Minibinder variants against a bacterial BrnT family toxin

The target was a bacterial BrnT family toxin, with the sequence: MDVLFLYRDQTFIWDGLKAVENRAKHGIRFETACEAFFDDYSMYVDATVDDERRTAVIGLSKSKKLLYVVHVERDEDQVRIVSARLATKQETKAYEDG

The starting minibinder, 93 residues long, had the sequence: GAVMITIDKYYVDLKEVMKGQLEEIGEILDKGEPAKVLVVVKSSINEDEYKEIHFRVTEELLERFPGKNISVYFISELPNVDPDEKFESLKNN

Computed backbone of the complex, before any changes:
Amino acid sequence: MDVLFLYRDQTFIWDGLKAVENRAKHGIRFETACEAFFDDYSMYVDATVDDERRTAVIGLSKSKKLLYVVHVERDEDQVRIVSARLATKQETKAYEDG
Amino acid sequence: GAVMITIDKYYVDLKEVMKGQLEEIGEILDKGEPAKVLVVVKSSINEDEYKEIHFRVTEELLERFPGKNISVYFISELPNVDPDEKFESLKNN
């Protein structure tokens, strides 16, 4: 099931089953993960796996949790969310030092 | 096929509110067709309310139709947004 979510003039898309699996594994709703993209201090890193081009944003949610959100930019103005989790200690340090 | 679901943000029982539309979606899917679902929220909503309704509605659709070809679109009812025009556009795509 493809899910479209319009948030602050940005279209996000994801697979509904992936969202359920991600919430069960990491406790993060993809609706919440979208918030990381609007952190003024967010950083973007390469998250490519097996030649599948992916990017991760490291950014704060509105509740001030630092998230690591793997995504793929699709056709103009669409962001496909692949996974979302809390940032690791190393990722948090990179964000703070950035 | 396309189905429109209208939700008041003060809903009490989402399954009951959606009951007729869930049956209509099922009929489209039983024909082997992809279903396009437009969700219209009747009241002005803030970001947190929008995210919660989005989460709840998509969770209900996924529970009812696991692994089915459904695309879900959300709009709030605003003065400059005509849900019927959006629905007609959705049917043609």

Nothing here was measured in the laboratory; all structures and effects on binding were computational predictions.

The first mutant, E52D, shortened an acidic side chain on the binder's second helix that formed a salt bridge with target R29. It came out level in the prediction with the starting design, which remained the baseline. The aspartate still paired with R29, suggesting that either length of acid could serve there.

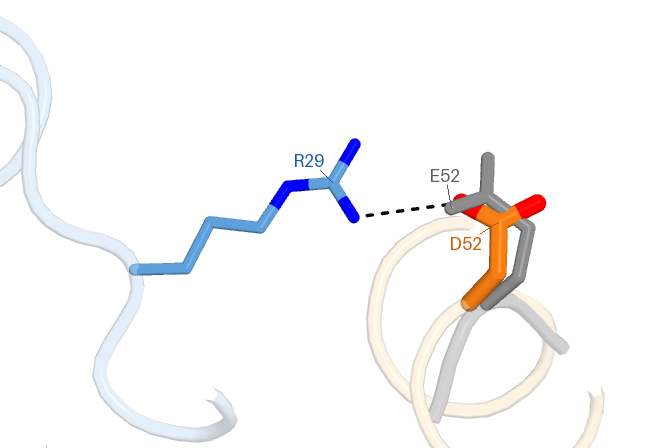
E52D beside target R29, with the old side chain in gray, the new one in orange and target residues in blue. Only one of the repeated predictions is pictured each time, with dashes for its possible hydrogen bonds; the description keeps to bonds found in a majority of the models.

L62F put an aromatic ring further along the same helix, in place of a leucine that rested against target M1 and G16. This mutant was expected to be a weaker binder. Its position on the target could not be modelled reliably, so the new contacts were unknown. The larger, more rigid phenylalanine may have been hard to fit where the helix came close to the target backbone at G16.

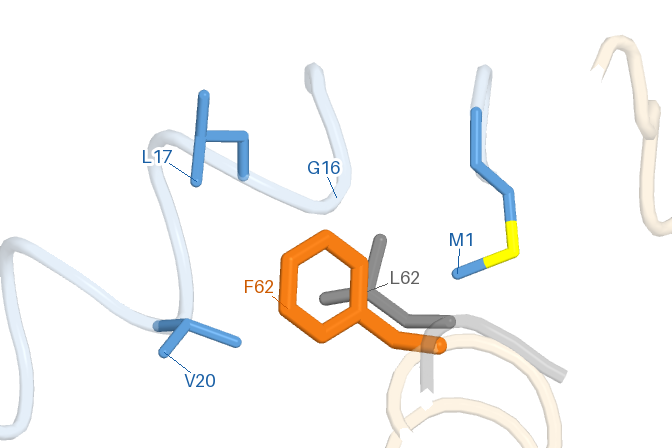
L62F with target M1, G16, L17 and V20.

Binder F55, also on the second helix, lay against target R23, R29 and E31, and F55E exchanged its ring for a carboxylate. The mutation was predicted to destabilize the complex severely. No dependable bound structure emerged. Two nearby arginines might seem to invite an acid, but arginine also offers a flat guanidinium group and a hydrocarbon stem for a ring to lie on. Losing that packing was the likely cost, perhaps compounded by repulsion from E31.

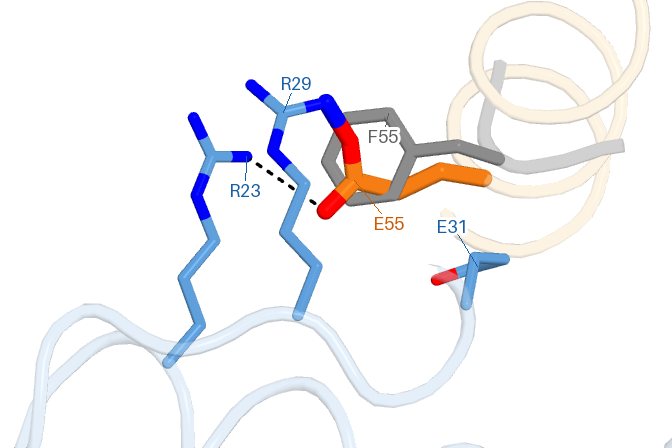
F55E with target R23, R29 and E31.

R64K swapped one positive side chain for another at a second-helix position with no persistent target contact. Predicted binding was essentially unchanged. The lysine made no lasting contact either, as was reasonable for a conservative mutation outside the interface.

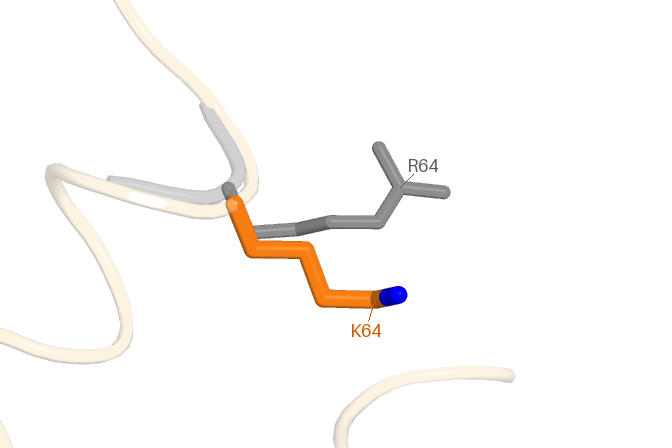
R64K, with no target residue near enough to be drawn.

In T58E, a longer, charged side chain replaced a threonine on the second helix that only grazed target M1 and V3. The mutant came out behind in the prediction. Its binding geometry was too uncertain to assign contacts. One plausible reading was that the threonine occupied a confined, largely nonpolar spot, where glutamate would lack both room and water.

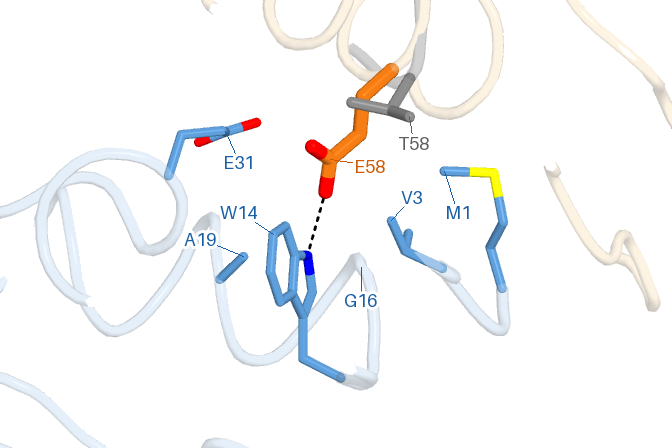
T58E among target M1, V3, W14, G16, A19 and E31.

V72N altered the binder's third strand, where the valine side chain touched target M1 and its backbone hydrogen-bonded to target D2 and L4. The prediction showed no real difference from the baseline. Asparagine gave up the M1 contact but kept the backbone bonds, so strand pairing appeared to matter more here than the side chain.

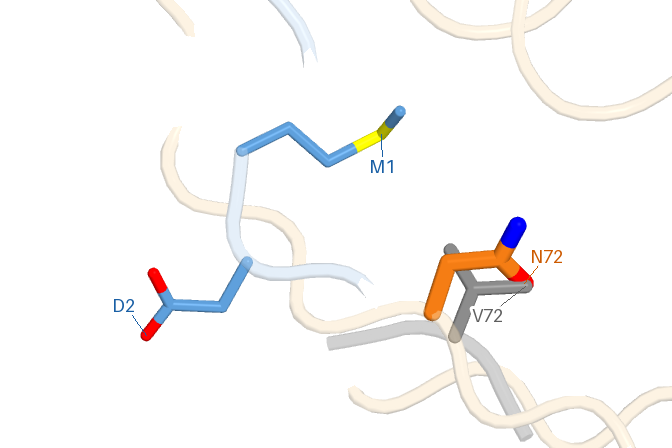
V72N next to target M1 and D2.

D48E lengthened an acid on the second helix that was salt-bridged to target K62. This mutant was expected to bind about as well as the baseline, still the starting design. The glutamate preserved the bridge and also came near the like charge of target E35, so the extra reach seemed to offer nothing useful.

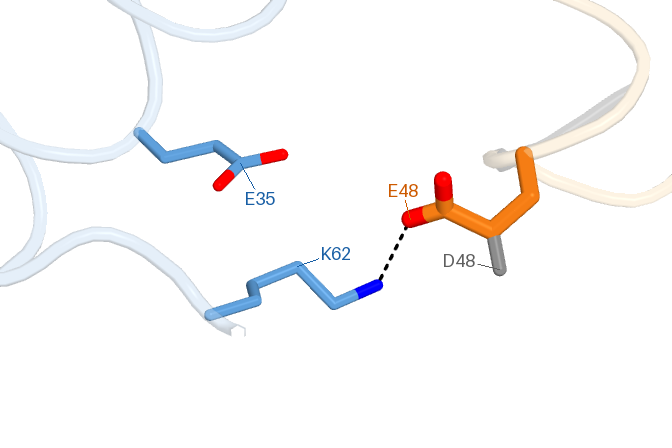
D48E with target E35 and K62.

P79F placed a phenylalanine in a binder loop, at a proline that had no regular contact with the target. It was predicted to stabilize the complex greatly, and the mutant became the baseline. The new ring packed against target L6, Y7 and R8. Elsewhere, binder Y50 gained contact with target L6 and binder H54 with target V3. A backbone hydrogen bond from binder F74 to target L4 also appeared, but it had shown up in several neutral mutants too. The likelier source of the gain was therefore the ring itself, which covered more of the target's N-terminal strand and brought the loop into the interface.

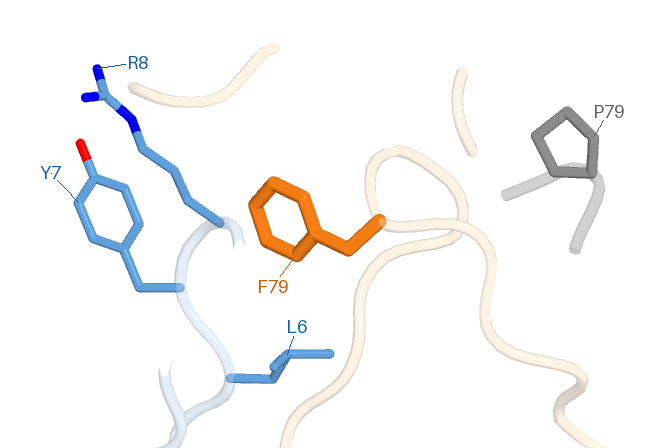
P79F with target L6, Y7 and R8, the old binder superimposed on the new pose.

On that background, F74I changed a third-strand residue whose ring touched target F5 and whose backbone bonded to target L4 and L6. The mutant came out far ahead in the prediction, making P79F+F74I the baseline. Isoleucine retained the backbone bonds, although the F5 contact was not seen in this comparison, and binder H54 traded its packing on target V3 for a hydrogen bond to the backbone of target L4. These shifts did not readily explain so large a gain. Beta-branched residues favor strand conformations, so isoleucine may have steadied the strand that paired with the target.

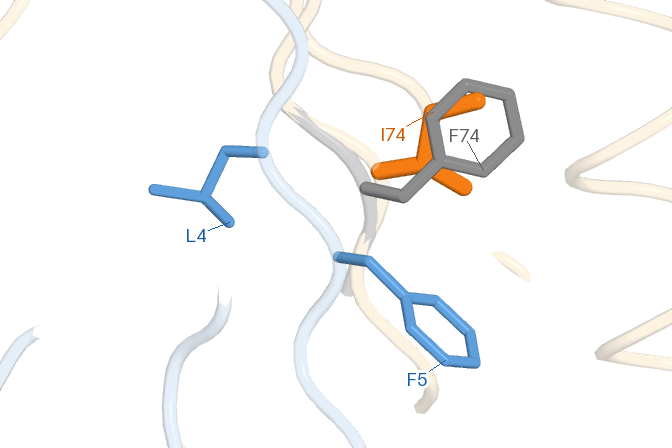
F74I beside target L4 and F5.

E59D removed a methylene from a second-helix glutamate that formed a salt bridge with target R23. The result was expected to be a much weaker binder. The bridge survived, however, and the contact changes lay elsewhere: binder E47 lost its hydrogen bond to target Y7, and binder Y50 and K51 lost packing on target L6 and Y7, respectively. In return, binder K51 touched target E31 and binder Y73 touched target L6. Reaching R23 with a shorter side chain may have pulled the helix out of its preferred position, though the contacts did not establish this.

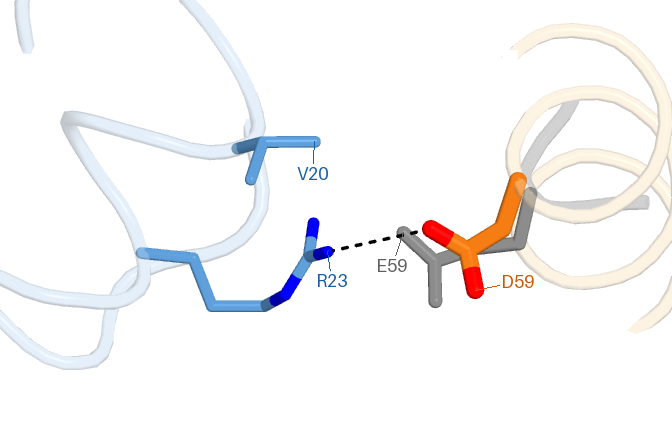
E59D with target V20 and R23.

F55Q put a neutral, polar side chain in place of the binder ring that lay against target R23, R29 and E31. In the prediction it fell far behind the baseline. The model gave no trustworthy arrangement of the complex. Because glutamine carries no charge, the result suggested that repulsion was not the main problem with F55E and that loss of the ring was the shared cause.

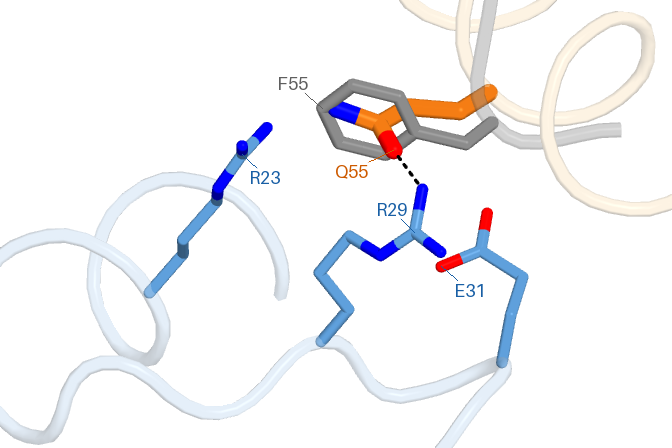
F55Q with target R23, R29 and E31.

F55R replaced the same phenylalanine with a long, positive side chain, again facing target R23, R29 and E31. The complex was predicted to be strongly destabilized, and the arginine's contacts could not be determined with any certainty. It could in principle have paired with E31, but would also have sat beside two target arginines. With acidic, neutral and basic replacements all far behind, the site appeared to need a broad hydrophobic or aromatic face.

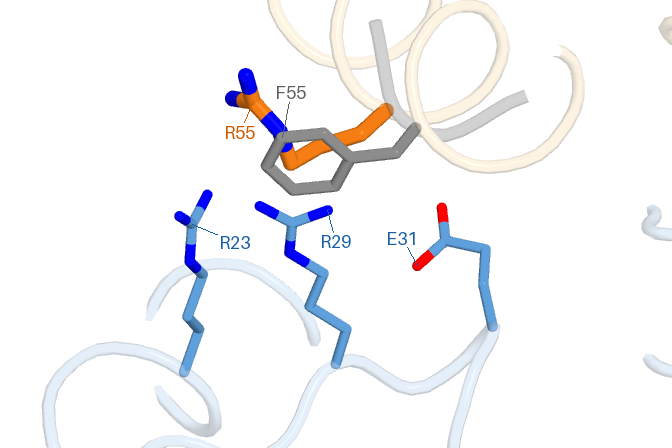
F55R with target R23, R29 and E31.

H54S trimmed a well-connected residue on the second helix. The histidine packed against target F5, W14 and E31 and hydrogen-bonded to both E31 and the backbone of target L4. This mutant was expected to be a stronger binder, and P79F+F74I+H54S was carried forward as the baseline. Serine kept the F5 and E31 contacts, including the hydrogen bond to E31, while giving up W14 and L4. Binder K51 gained packing on target E31, and the salt bridges from binder E47 to target R8 and binder E52 to target R29 disappeared. The contacts alone did not account for the improvement. Possibly the small hydroxyl side chain satisfied E31 while letting the helix settle with less crowding.

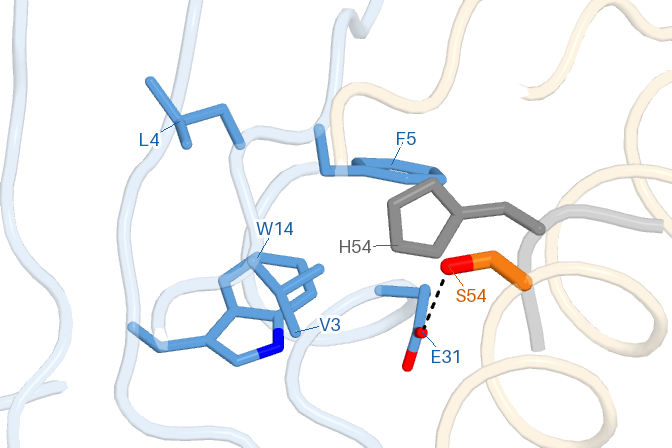
H54S among target V3, L4, F5, W14 and E31.

I70V took a methyl group from a third-strand isoleucine that touched target M1 and made a backbone hydrogen bond with target D2. It neither helped nor hurt appreciably in the prediction. Valine still reached M1, but the D2 bond was lost, as was a contact between binder T58 and M1. This end of the strand pairing seemed to tolerate some loosening.

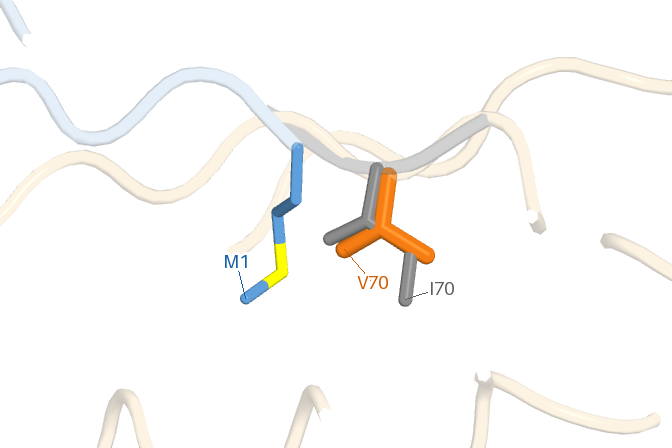
I70V next to target M1.

F55W enlarged the binder ring that, in the current baseline, packed against target V20, R23 and R29 while its backbone hydrogen-bonded to target E31. The mutant was predicted to bind on a par with the baseline, and phenylalanine was retained. Tryptophan kept those interactions and added target A19. Binder E52 regained its bridge to R29, while binder T58 lost contact with target G16. The result supported the idea that an aromatic face was what mattered, with no evident reward for a larger one.

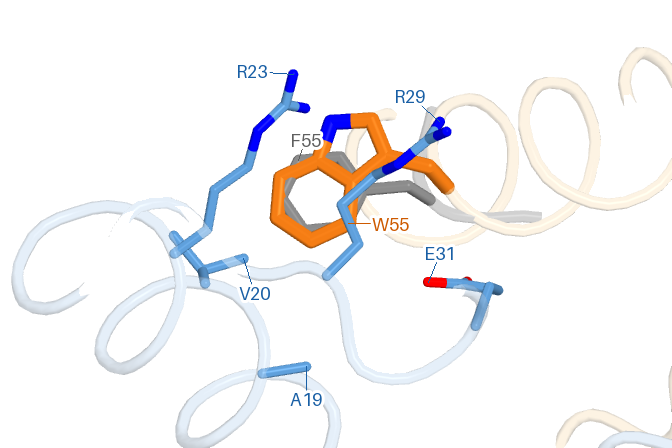
F55W with target A19, V20, R23, R29 and E31.

K51L removed a positive charge from the second helix. The lysine lay along target Y7, E31 and E35 and formed a salt bridge with E35, but it also sat near the like charge of target K62. The predicted stability of the complex hardly moved. Leucine maintained the packing and added target F5. Better nonpolar contact and relief from K62 may have offset the lost bridge, or the bridge may have been worth little to begin with.

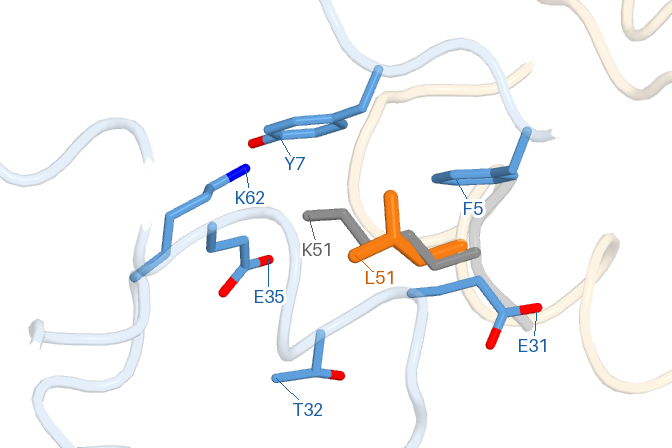
K51L among target F5, Y7, E31, T32, E35 and K62.

V81R introduced a charge into the binder loop near F79, replacing a valine that leaned on target L6. Mutant and baseline were about even in the prediction. The arginine found no consistent partner on the target, while binder K51 gained a hydrogen bond to target Y7. The valine's contact was probably dispensable, perhaps because binder I75 and F79 also covered L6.

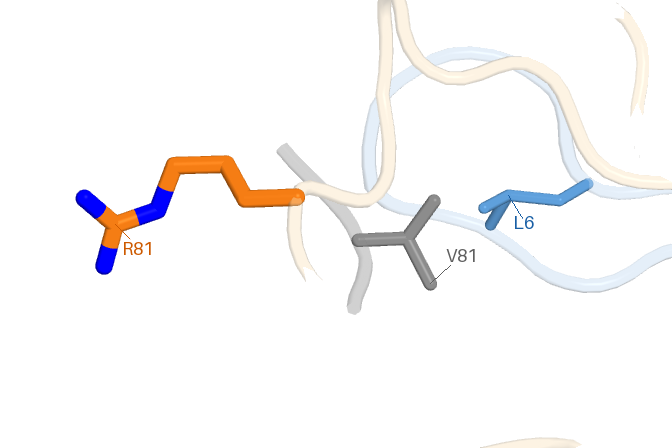
V81R beside target L6.

K51A cut back to a methyl group the binder lysine that packed on target Y7, E31 and E35 and bridged to E35. Expected binding stayed about the same, and the baseline was kept. Alanine touched only E31, and binder E47 lost its packing on Y7. Since alanine did about as well as leucine, compensation by extra packing was not needed to explain K51L. More likely, this side chain contributed little overall despite its many neighbors.

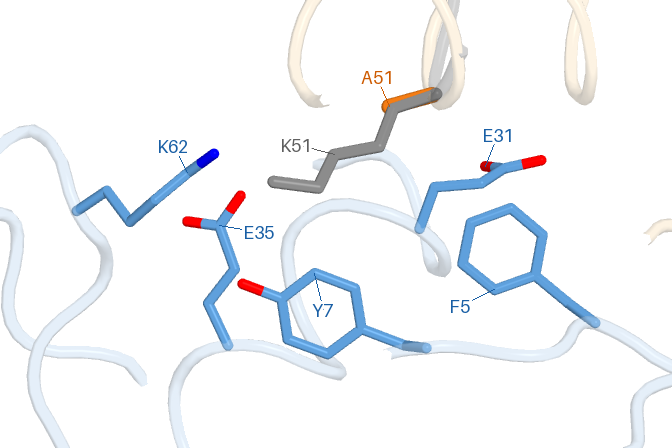
K51A with target F5, Y7, E31, E35 and K62.

The best design overall was P79F+F74I+H54S, which was expected to be a much stronger binder than the starting design and had a confidently modelled interface. Its sequence was: GAVMITIDKYYVDLKEVMKGQLEEIGEILDKGEPAKVLVVVKSSINEDEYKEISFRVTEELLERFPGKNISVYIISELFNVDPDEKFESLKNN

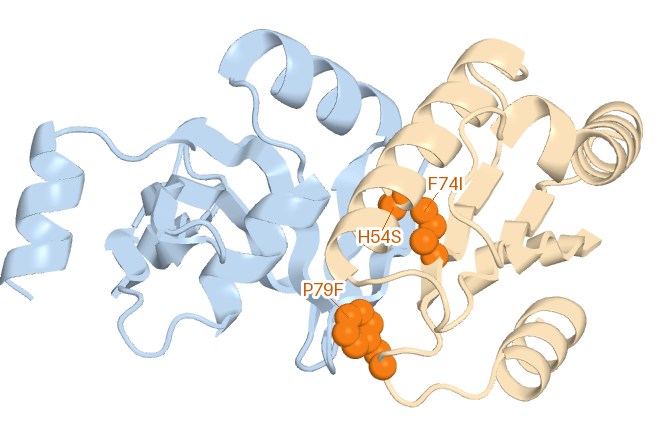
The whole final complex, with the target in pale blue, the binder in pale orange and the side chains changed by P79F+F74I+H54S as orange spheres.

Taken together, the predictions favored a binder that paired a strand with the target's N-terminal strand and laid a helix across the neighboring surface. Binder positions 70, 72 and 74 supplied backbone hydrogen bonds to target D2, L4 and L6. Positions 70 and 72 tolerated the substitutions tried, whereas position 74 strongly preferred beta-branched isoleucine to phenylalanine. In the following loop, a large aromatic side chain at position 79, covering target L6, Y7 and R8, was much favored over proline.

On the binder's helix, the predictions favored an aromatic ring at position 55, either phenylalanine or tryptophan, against target V20, R23 and R29. They preferred a small hydrogen-bonding serine to histidine at position 54, next to target E31, and kept threonine at 58 and leucine at 62 against target M1 and G16. The changes to avoid were polar or charged replacements for the ring at 55, glutamate at 58, phenylalanine at 62, and shortening the glutamate at 59 to aspartate. Binder positions 48, 51, 52, 64 and 81 accepted the mutations tried with little effect on predicted binding, making them the most plausible places to adjust other properties while preserving the strand pairing and the two aromatic anchors.